Interviewer: The starting design is a 63-residue minibinder against a GH-E family nuclease from Gulosibacter bifidus.

The target sequence, possibly one domain of the protein, is: MPTHSEGRPLSSNPSNLHKQNSPEADVWHAENRSLHETDLAPTGEPNSYGYDENGIRLPYANDRPKIPLHVIIEVWHRCRGSQLDEIRNGDLALPEPGPNQMYVKLHPHDHSHTNVFEANDARWRIVEWDPNNPMSPRDWDMGHISGHEYWRLRAEYLGEHKDLEYFLKDYLNPENYEVSDPLRNRSHEDELA

The binder starts as: MLFFFLLSAESLKLFLNYKGDDPEIEKIYAKRIKESGPEKYLKAFTDDEIKKKFLDFYKKYVQ

Modelled complex:
Amino acid sequence: MPTHSEGRPLSSNPSNLHKQNSPEADVWHAENRSLHETDLAPTGEPNSYGYDENGIRLPYANDRPKIPLHVIIEVWHRCRGSQLDEIRNGDLALPEPGPNQMYVKLHPHDHSHTNVFEANDARWRIVEWDPNNPMSPRDWDMGHISGHEYWRLRAEYLGEHKDLEYFLKDYLNPENYEVSDPLRNRSHEDELA
Amino acid sequence: MLFFFLLSAESLKLFLNYKGDDPEIEKIYAKRIKESGPEKYLKAFTDDEIKKKFLDFYKKYVQ
């Protein structure tokens, strides 16, 4: 669904340009490929992308930190609780899920699942996970909410050199995540609506 | 803007029980404990095992 903002021109803000299907977005992706690569040498040019003032590679420049289990548990409880409230209040037209279950929204073109529910102009499937046994396998992802995407946070940390505390406070904040379907989470097509 | 999620006693307990070995993440949690003071966690942790894990963690990073 195209959005037309009241005669204002399209933003050239880098955080939004990559989401456009345009020649400008193609140029942006080509020029920003290095922000997505993760194979930096241990030393490099001081203050360049991924290096500190002494030319030493910043922590996590080549990998993201592993999210602590307590953050994952907190995201599950918050998202499941919010969804239960929406169902019980009639805001989400789905049957109440079981004790260790909740719904995740499917990518519009994902037809790989057999037990699909339709509600609120979307298709949903149940994910099951026991937060009291958090090492058990998950069939859901810790999806970032809008404005807190990892690529954005990474660019602020490695490229703009915001400090490590800024990076980790955002990265470890449970409120910046949602329980999501892996295919939908790894695709950004819902951001075009 | 500098903000940090609230570190409840229950969240810290889960972290201590399932923490990895990432020293930078541990330092952030230790800083949060120091800023709020350790007493609220000691009062909340009634189990000897979690209390010991907390004190060992606190000693490692906050002295």
């Amino acid at each position: 669904m195209p959005t037309h903002s009241e005669g204002r021109p399209l933003s050239s803000n880098p955080s939004n340009l990559h989401k456009q299907n345009s020649p400008e977005a193609d140029v942006w992706h080509a020029e920003n490929r290095s922000l997505h690569e993760t194979d930096l040498a241990p030393t490099g040019e001081p203050n360049s992308y991924g290096y500190d003032e002494n030319g030493i590679r910043l922590p996590y420049a080549n990998d993201r930190p592993k999210i602590p289990l307590h953050v994952i548990i907190e995201v599950w409880h918050r998202c499941r609780g919010s969804q239960l409230d929406e169902i019980r209040n009639g805001d989400l037209a789905l049957p109440e899920p079981g004790p260790n279950q909740m719904y995740v929204k499917l990518h519009p073109h994902d037809h790989s699942h057999t037990n699909v529910f339709e509600a609120n102009d979307a298709r949903w499937r149940i994910v099951e996970w026991d937060p009291n046994n958090p090492m058990s396998p998950r069939d859901w992802d810790m999806g970032h909410i809008s404005g807190h995407e990892y690529w954005r946070l990474r660019a602020e940390y490695l490229g703009e050199h915001k400090d490590l505390e800024y990076f980790l406070k955002d990265y470890l904040n449970p409120e910046n995540y949602e329980v999501s379907d892996p295919l939908r989470n790894r695709s950004h097509e819902d951001e075009l609506a | 803007m500098l903000f940090f999620f609230l570190l409840s006693a229950e969240s810290l307990k889960l972290f201590l029980n399932y923490k990895g070995d990432d020293p930078e993440i541990e330092k952030i949690y230790a800083k949060r404990i120091k800023e709020s003071g350790p007493e609220k966690y000691l009062k909340a942790f009634t189990d000897d095992e979690i209390k010991k894990k907390f004190l060992d963690f606190y000693k490692k990073y906050v002295q």

How does it sit?

Designer: On the binder's first helix, S11, L14, F15 and Y18 cover target L69, H70, I73, E74 and P134. On its second, E24, I25, I28, Y29 and K31 meet target Y60, P68, H70 and the helical face from L164 to L172. Binder loop residues F4, F5 and D22 also make contact. Every structure and outcome here is predicted, and none is measured.

Interviewer: Each trial starts from the best design so far, the parent sequence. What happens with F5Q and Y29R?

Designer: Both old rings touch target H70 and L172; F5 also meets target P174, and Y29 hydrogen-bonds to H70. The variant is predicted to bind much more weakly. It has no reliable placement, perhaps because polar side chains replace aromatic packing, but neither replacement can be blamed alone.

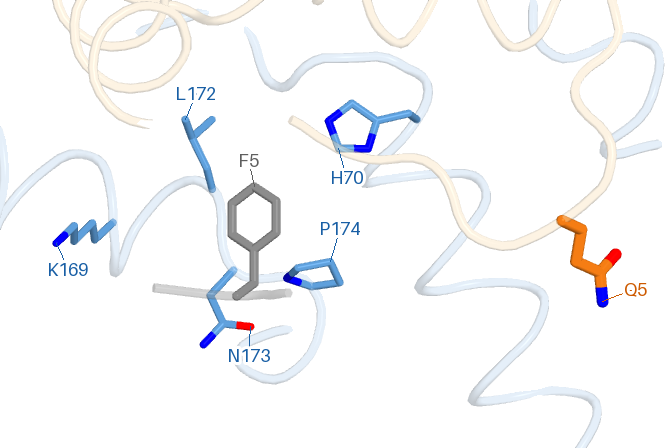
F5Q, overlaid on the parent's pose, is shown with the old side chain gray, the new one orange, and target H70, K169, L172, N173 and P174 blue. In every panel, a dashed line is a polar contact in that particular model; only those that persist from model to model count as bonds in the text.

Interviewer: What about K19G with I28F?

Designer: Loop residue K19 has no lasting contact, while I28 rests against target E165 and L168. This pair comes out ahead in the prediction and enters the parent sequence. G19 stays clear, and F28 covers target L168, K169 and L172. The broader ring plausibly suits the leucines and the lysine's hydrocarbon stem, though glycine may contribute through the loop's shape.

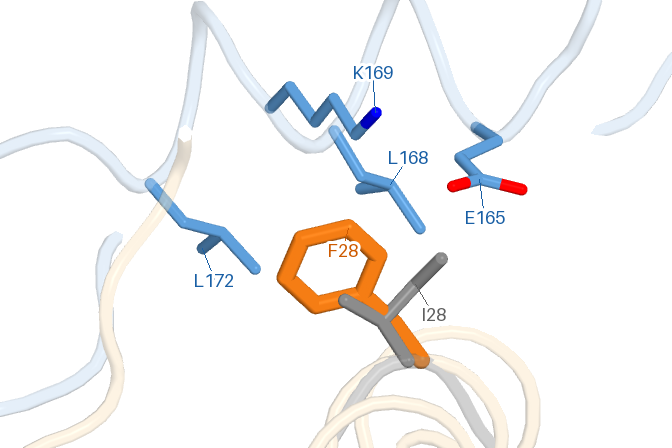
I28F is shown with target E165, L168, K169 and L172.

Interviewer: And D22N with Y29E?

Designer: D22 hydrogen-bonds to target Y60, and Y29 to target H70. These replacements are expected to hurt greatly. N22 keeps its hydrogen bond, but E29 only grazes target H70 and L172, making the lost tyrosine the likelier cause.

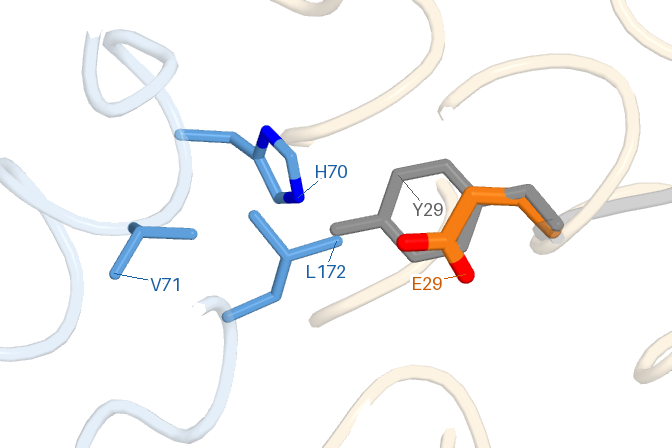
Y29E is shown with target H70, V71 and L172.

Interviewer: How does L7F fare alongside F28I?

Designer: L7 is a loop residue off the interface, and F28 lies across target L168, K169 and L172. The result is far inferior by the score. F7 finds no partner, I28 returns to target E165 and L168, and the binder shifts, with Y29 leaving target L172. That supports a ring at position 28 without isolating its effect.

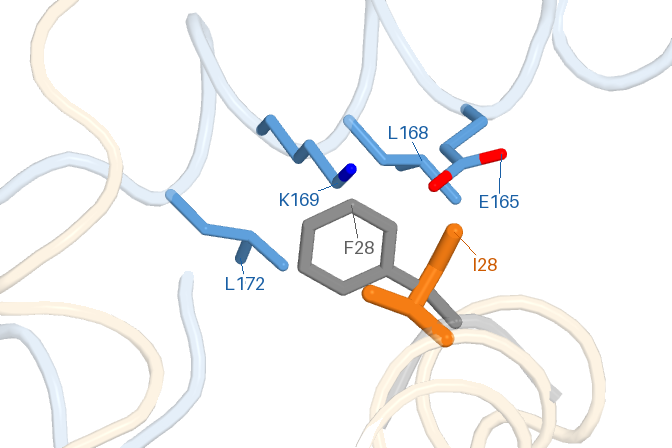
F28I appears beside target E165, L168, K169 and L172.

Interviewer: What does I25V do alone?

Designer: I25 touches target P68 and L172. Predicted binding is about the same, so the parent sequence stays. Valine keeps only the L172 contact, while binder L14 gains target E74. Isoleucine's extra carbon seems dispensable.

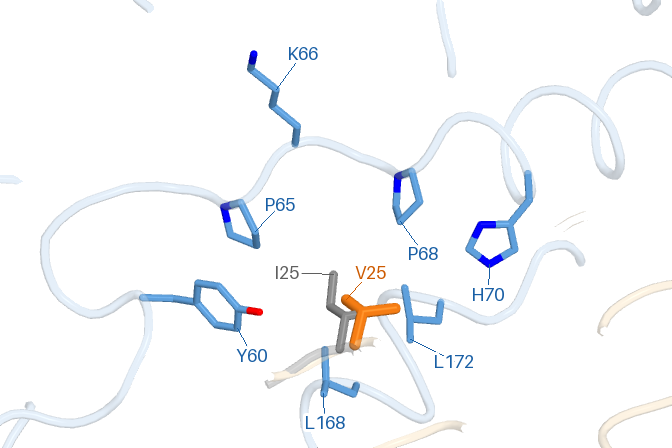
I25V is shown with target residues including P68, L168 and L172.

Interviewer: What about L14E and Y29K?

Designer: L14 lies against target H70 and I73, and Y29 against H70 and L172. The pair is predicted to weaken binding sharply. No dependable pose emerges; placing charges where both helices pack around that histidine probably disrupts the fit.

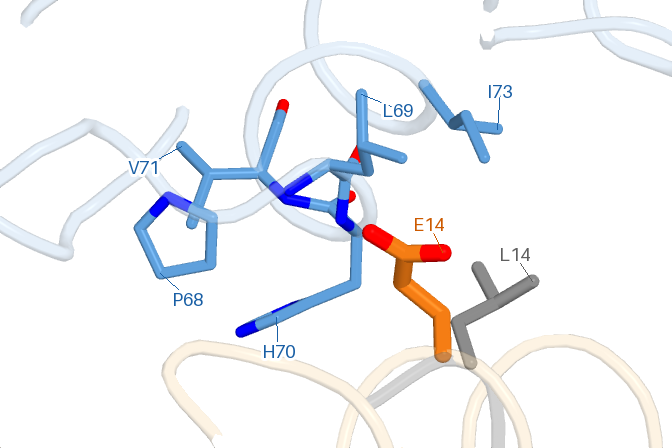
L14E is overlaid on the parent's pose near target L69, H70 and I73.

Interviewer: And F3K with L14S?

Designer: F3, in the opening loop, touches target N173, and L14 meets target H70 and I73. The prediction is essentially level, and neither replacement is kept. K3 brushes target K169, while S14 retains H70 but loses I73. Position 14 apparently tolerates a small polar residue, at least in this pairing.

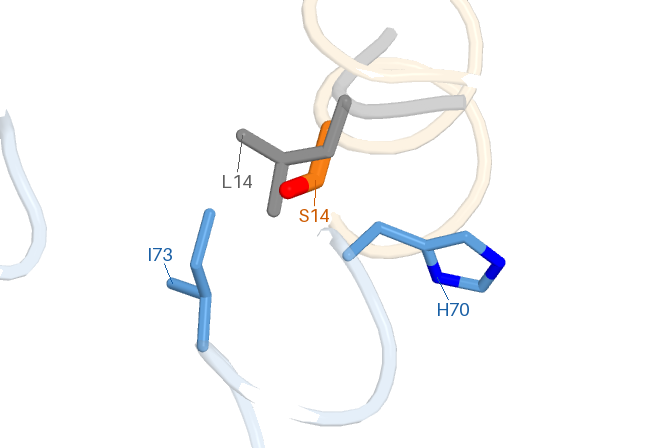
L14S is shown with target H70 and I73.

Interviewer: How about I25K with F28L?

Designer: I25 contacts target P68 and L172, and F28 spans target L168, K169 and L172. This variant comes out far behind in the prediction. Its placement is uncertain. A charge among nonpolar residues, the loss of the ring, or both could be responsible.

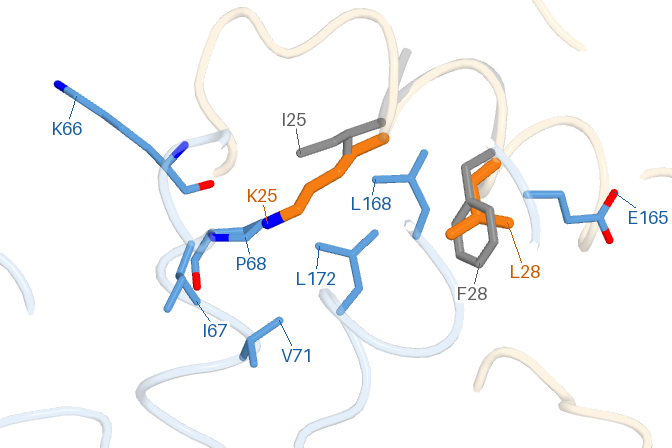
I25K and F28L are overlaid on the parent's pose near target P68, E165, L168 and L172.

Interviewer: What happens with F5K?

Designer: In the parent sequence, F5 leans on target L172 and N173. Expected binding hardly changes, and the replacement is set aside. K5 makes no consistent contact, binder I25 loses target P68, and L14 gains target E74. The ring at position 5 seems to contribute little.

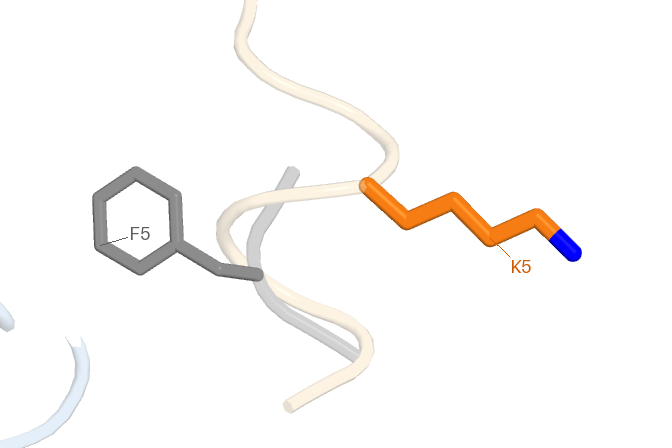
F5K is shown with the parent overlaid on the new pose and no target residue close enough to draw.

Interviewer: And F5W together with S11Y?

Designer: F5 has those same partners, and S11 hydrogen-bonds to target E74. The two designs are comparable by the score, so the parent sequence stands. W5 touches target N173. Y11 lies against target H70, E74 and P174 and hydrogen-bonds to the backbone of L172. Those gains may be offset by losing the serine's bond and binder K31's packing against target E165.

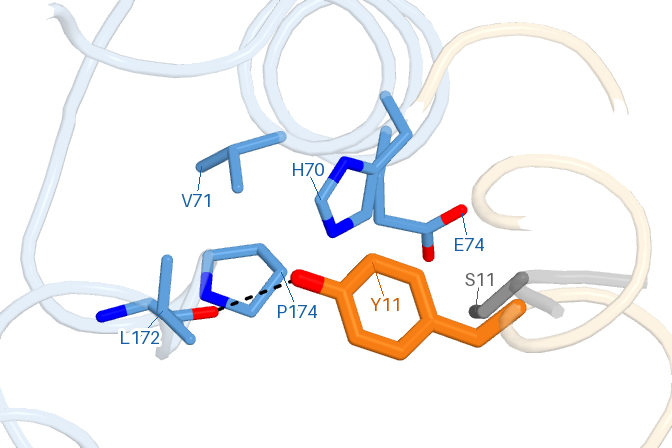
S11Y appears with target H70, V71, E74, L172 and P174.

Interviewer: What does L14F do?

Designer: L14 sits against target H70 and I73. The variant is predicted to bind more weakly. Phenylalanine meets the same residues, so the contacts don't explain the loss; a bulky, rigid ring may fit less comfortably.

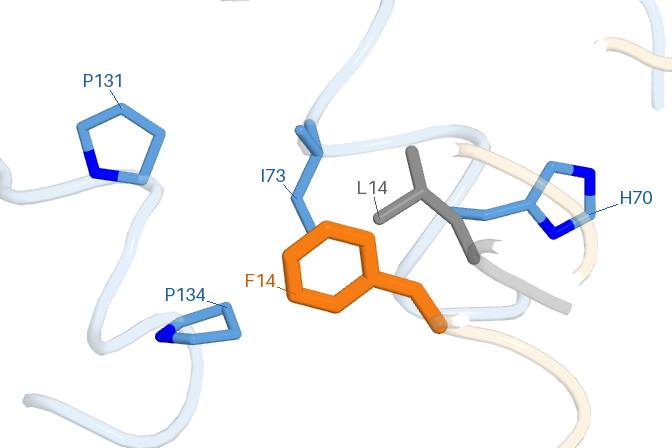
L14F is shown with target H70, I73, P131 and P134.

Interviewer: How do Y18D and Y29K fare?

Designer: Y18 covers target L69, I73 and P134, while Y29 engages target H70 and L172. Together the replacements are expected to hurt severely. The binder cannot be placed with confidence, plausibly because each helix trades a broad packing surface for a charge.

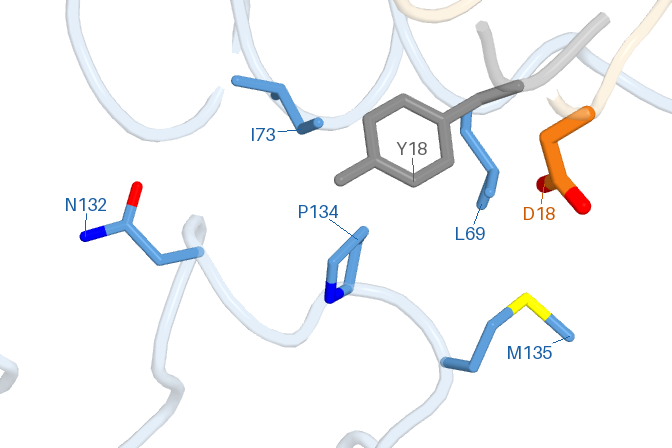
Y18D is shown with target L69, I73, N132, P134 and M135.

Interviewer: What about E24L?

Designer: E24, early in the second helix, rests against target Y60 and L164. Leucine is predicted to strengthen binding and joins the parent sequence. It keeps both partners and adds target P59, although binder I25 loses target P68. A patch of proline, tyrosine and leucine probably suits a hydrocarbon better than a carboxylate, which is costly to pull out of water.

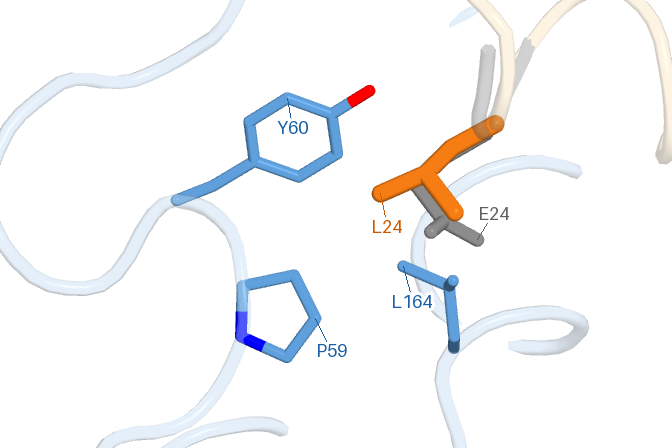
E24L appears beside target P59, Y60 and L164.

Interviewer: And F4Y?

Designer: F4 now only skims target K169. The prediction is practically unchanged, so phenylalanine stays. Y4 has no persistent contact, suggesting that the added hydroxyl finds nothing to hold.

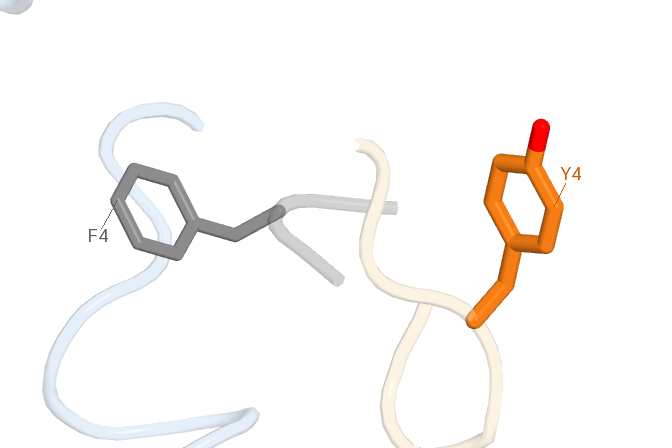
F4Y is shown with the parent overlaid on the new pose and no target residue near enough to draw.

Interviewer: What follows from L24V with I25L?

Designer: L24 covers target P59, Y60 and L164, and I25 touches target L172. It is roughly a tie by the score, and neither is carried forward. V24 keeps the same partners, while L25 makes only glancing contacts. The first helix's contacts also change, with S11 hydrogen-bonding to target H70 instead of E74. These positions seem to accept some variety in aliphatic shape.

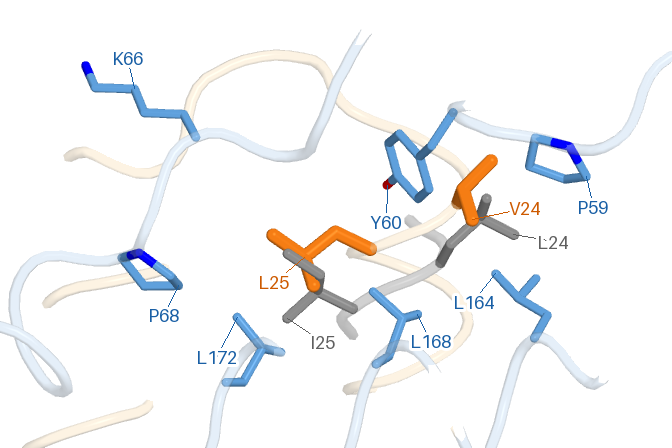
L24V and I25L are shown with target residues including P59, Y60, L164 and L172.

Interviewer: How about F5A and E26Q?

Designer: F5 now touches target K169, and E26, on the second helix, has no regular partner. The pair is superior by the score and passes into the parent sequence. Neither new residue holds onto the target, but binder F3 gains target E74 and E175, while Y29 loses target L172. Alanine may let the loop settle differently, or removing a charge may help; this trial cannot separate them.

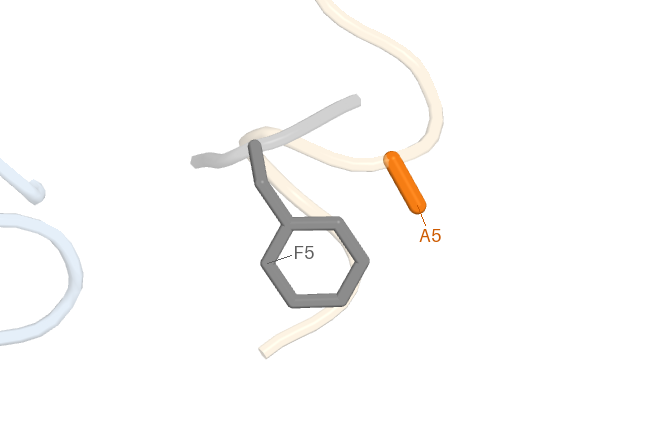
F5A is shown with the parent overlaid on the new pose and no target residue within drawing range.

Interviewer: What about Y18N with R32F?

Designer: Y18 meets target L69, H70, I73 and P134. R32, on the second helix, forms a salt bridge with target E165, though it lies near the like charge of target K169. The variant is predicted to bind far more weakly. N18 no longer reaches P134, F32 has no stable contact, and binder F3 loses target E74 and E175. Losing either the tyrosine ring or the salt bridge could account for it.

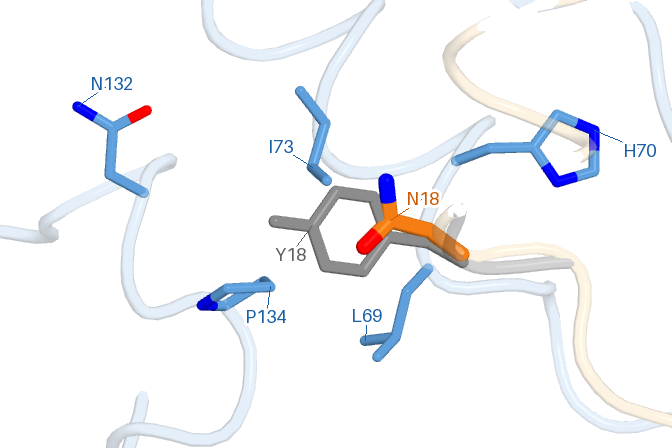
Y18N appears with target L69, H70, I73, N132 and P134.

Interviewer: And Y29L alone?

Designer: Y29 both lies against target H70 and hydrogen-bonds to it. Leucine comes out far behind in the prediction. It scarcely reaches the histidine and cannot supply that bond. Hydrophobicity alone seems insufficient here, though whether the ring or the hydroxyl matters more remains open.

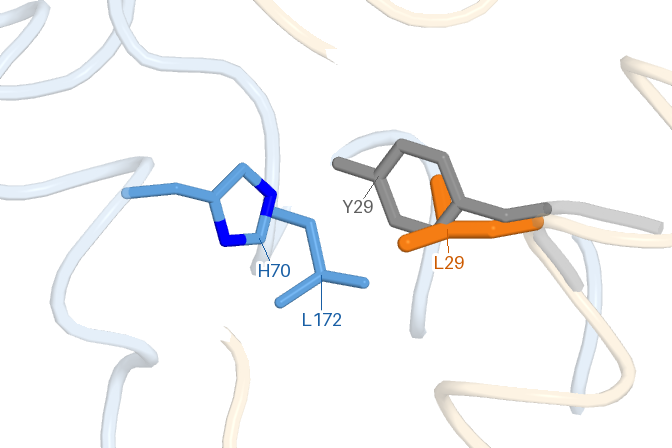
Y29L is shown with target H70 and L172.

Interviewer: Which design is best overall?

Designer: The one carrying F5A, K19G, E24L, E26Q and I28F. It is predicted to bind much more tightly than the start, with a confidently modelled interface.

Its sequence is: MLFFALLSAESLKLFLNYGGDDPLIQKFYAKRIKESGPEKYLKAFTDDEIKKKFLDFYKKYVQ

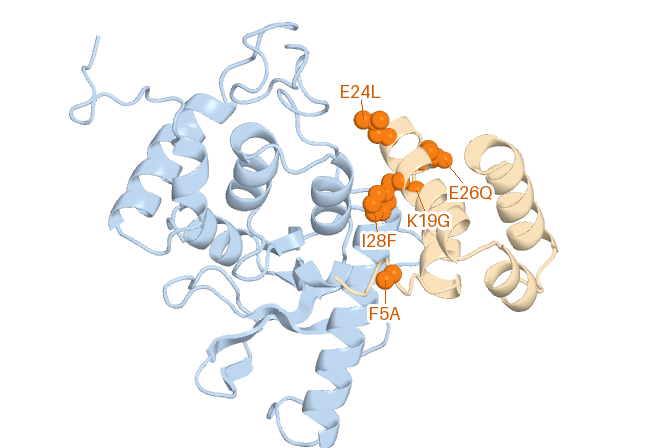
The final complex shows the target in pale blue and the binder in pale orange, with side chains that differ from the start as orange spheres.

Interviewer: What does this target want from a binder?

Designer: The predictions favor tyrosine at binder position 29, touching and hydrogen-bonding to target H70; every variant without it falls far behind. They favor an aliphatic residue at 24 against target P59, Y60 and L164, and accept several at 25, near target L172. Paired replacements point, less certainly, to phenylalanine at 28 over target L168, K169 and L172, and to tyrosine at 18 across target L69, I73 and P134. Leucine suits position 14, where serine seems tolerable.

Around that core, the best design keeps hydrogen bonds from S11 to target E74 and from D22 to target Y60, plus salt bridges from K31 and R32 to target E165. Position 5 needs no large side chain.

The predictions disfavor phenylalanine at 14 and combinations that put charges at 14, 18, 25 or 29. Nor do they reward extra contacts for their own sake, as the trial with tyrosine at 11 suggests.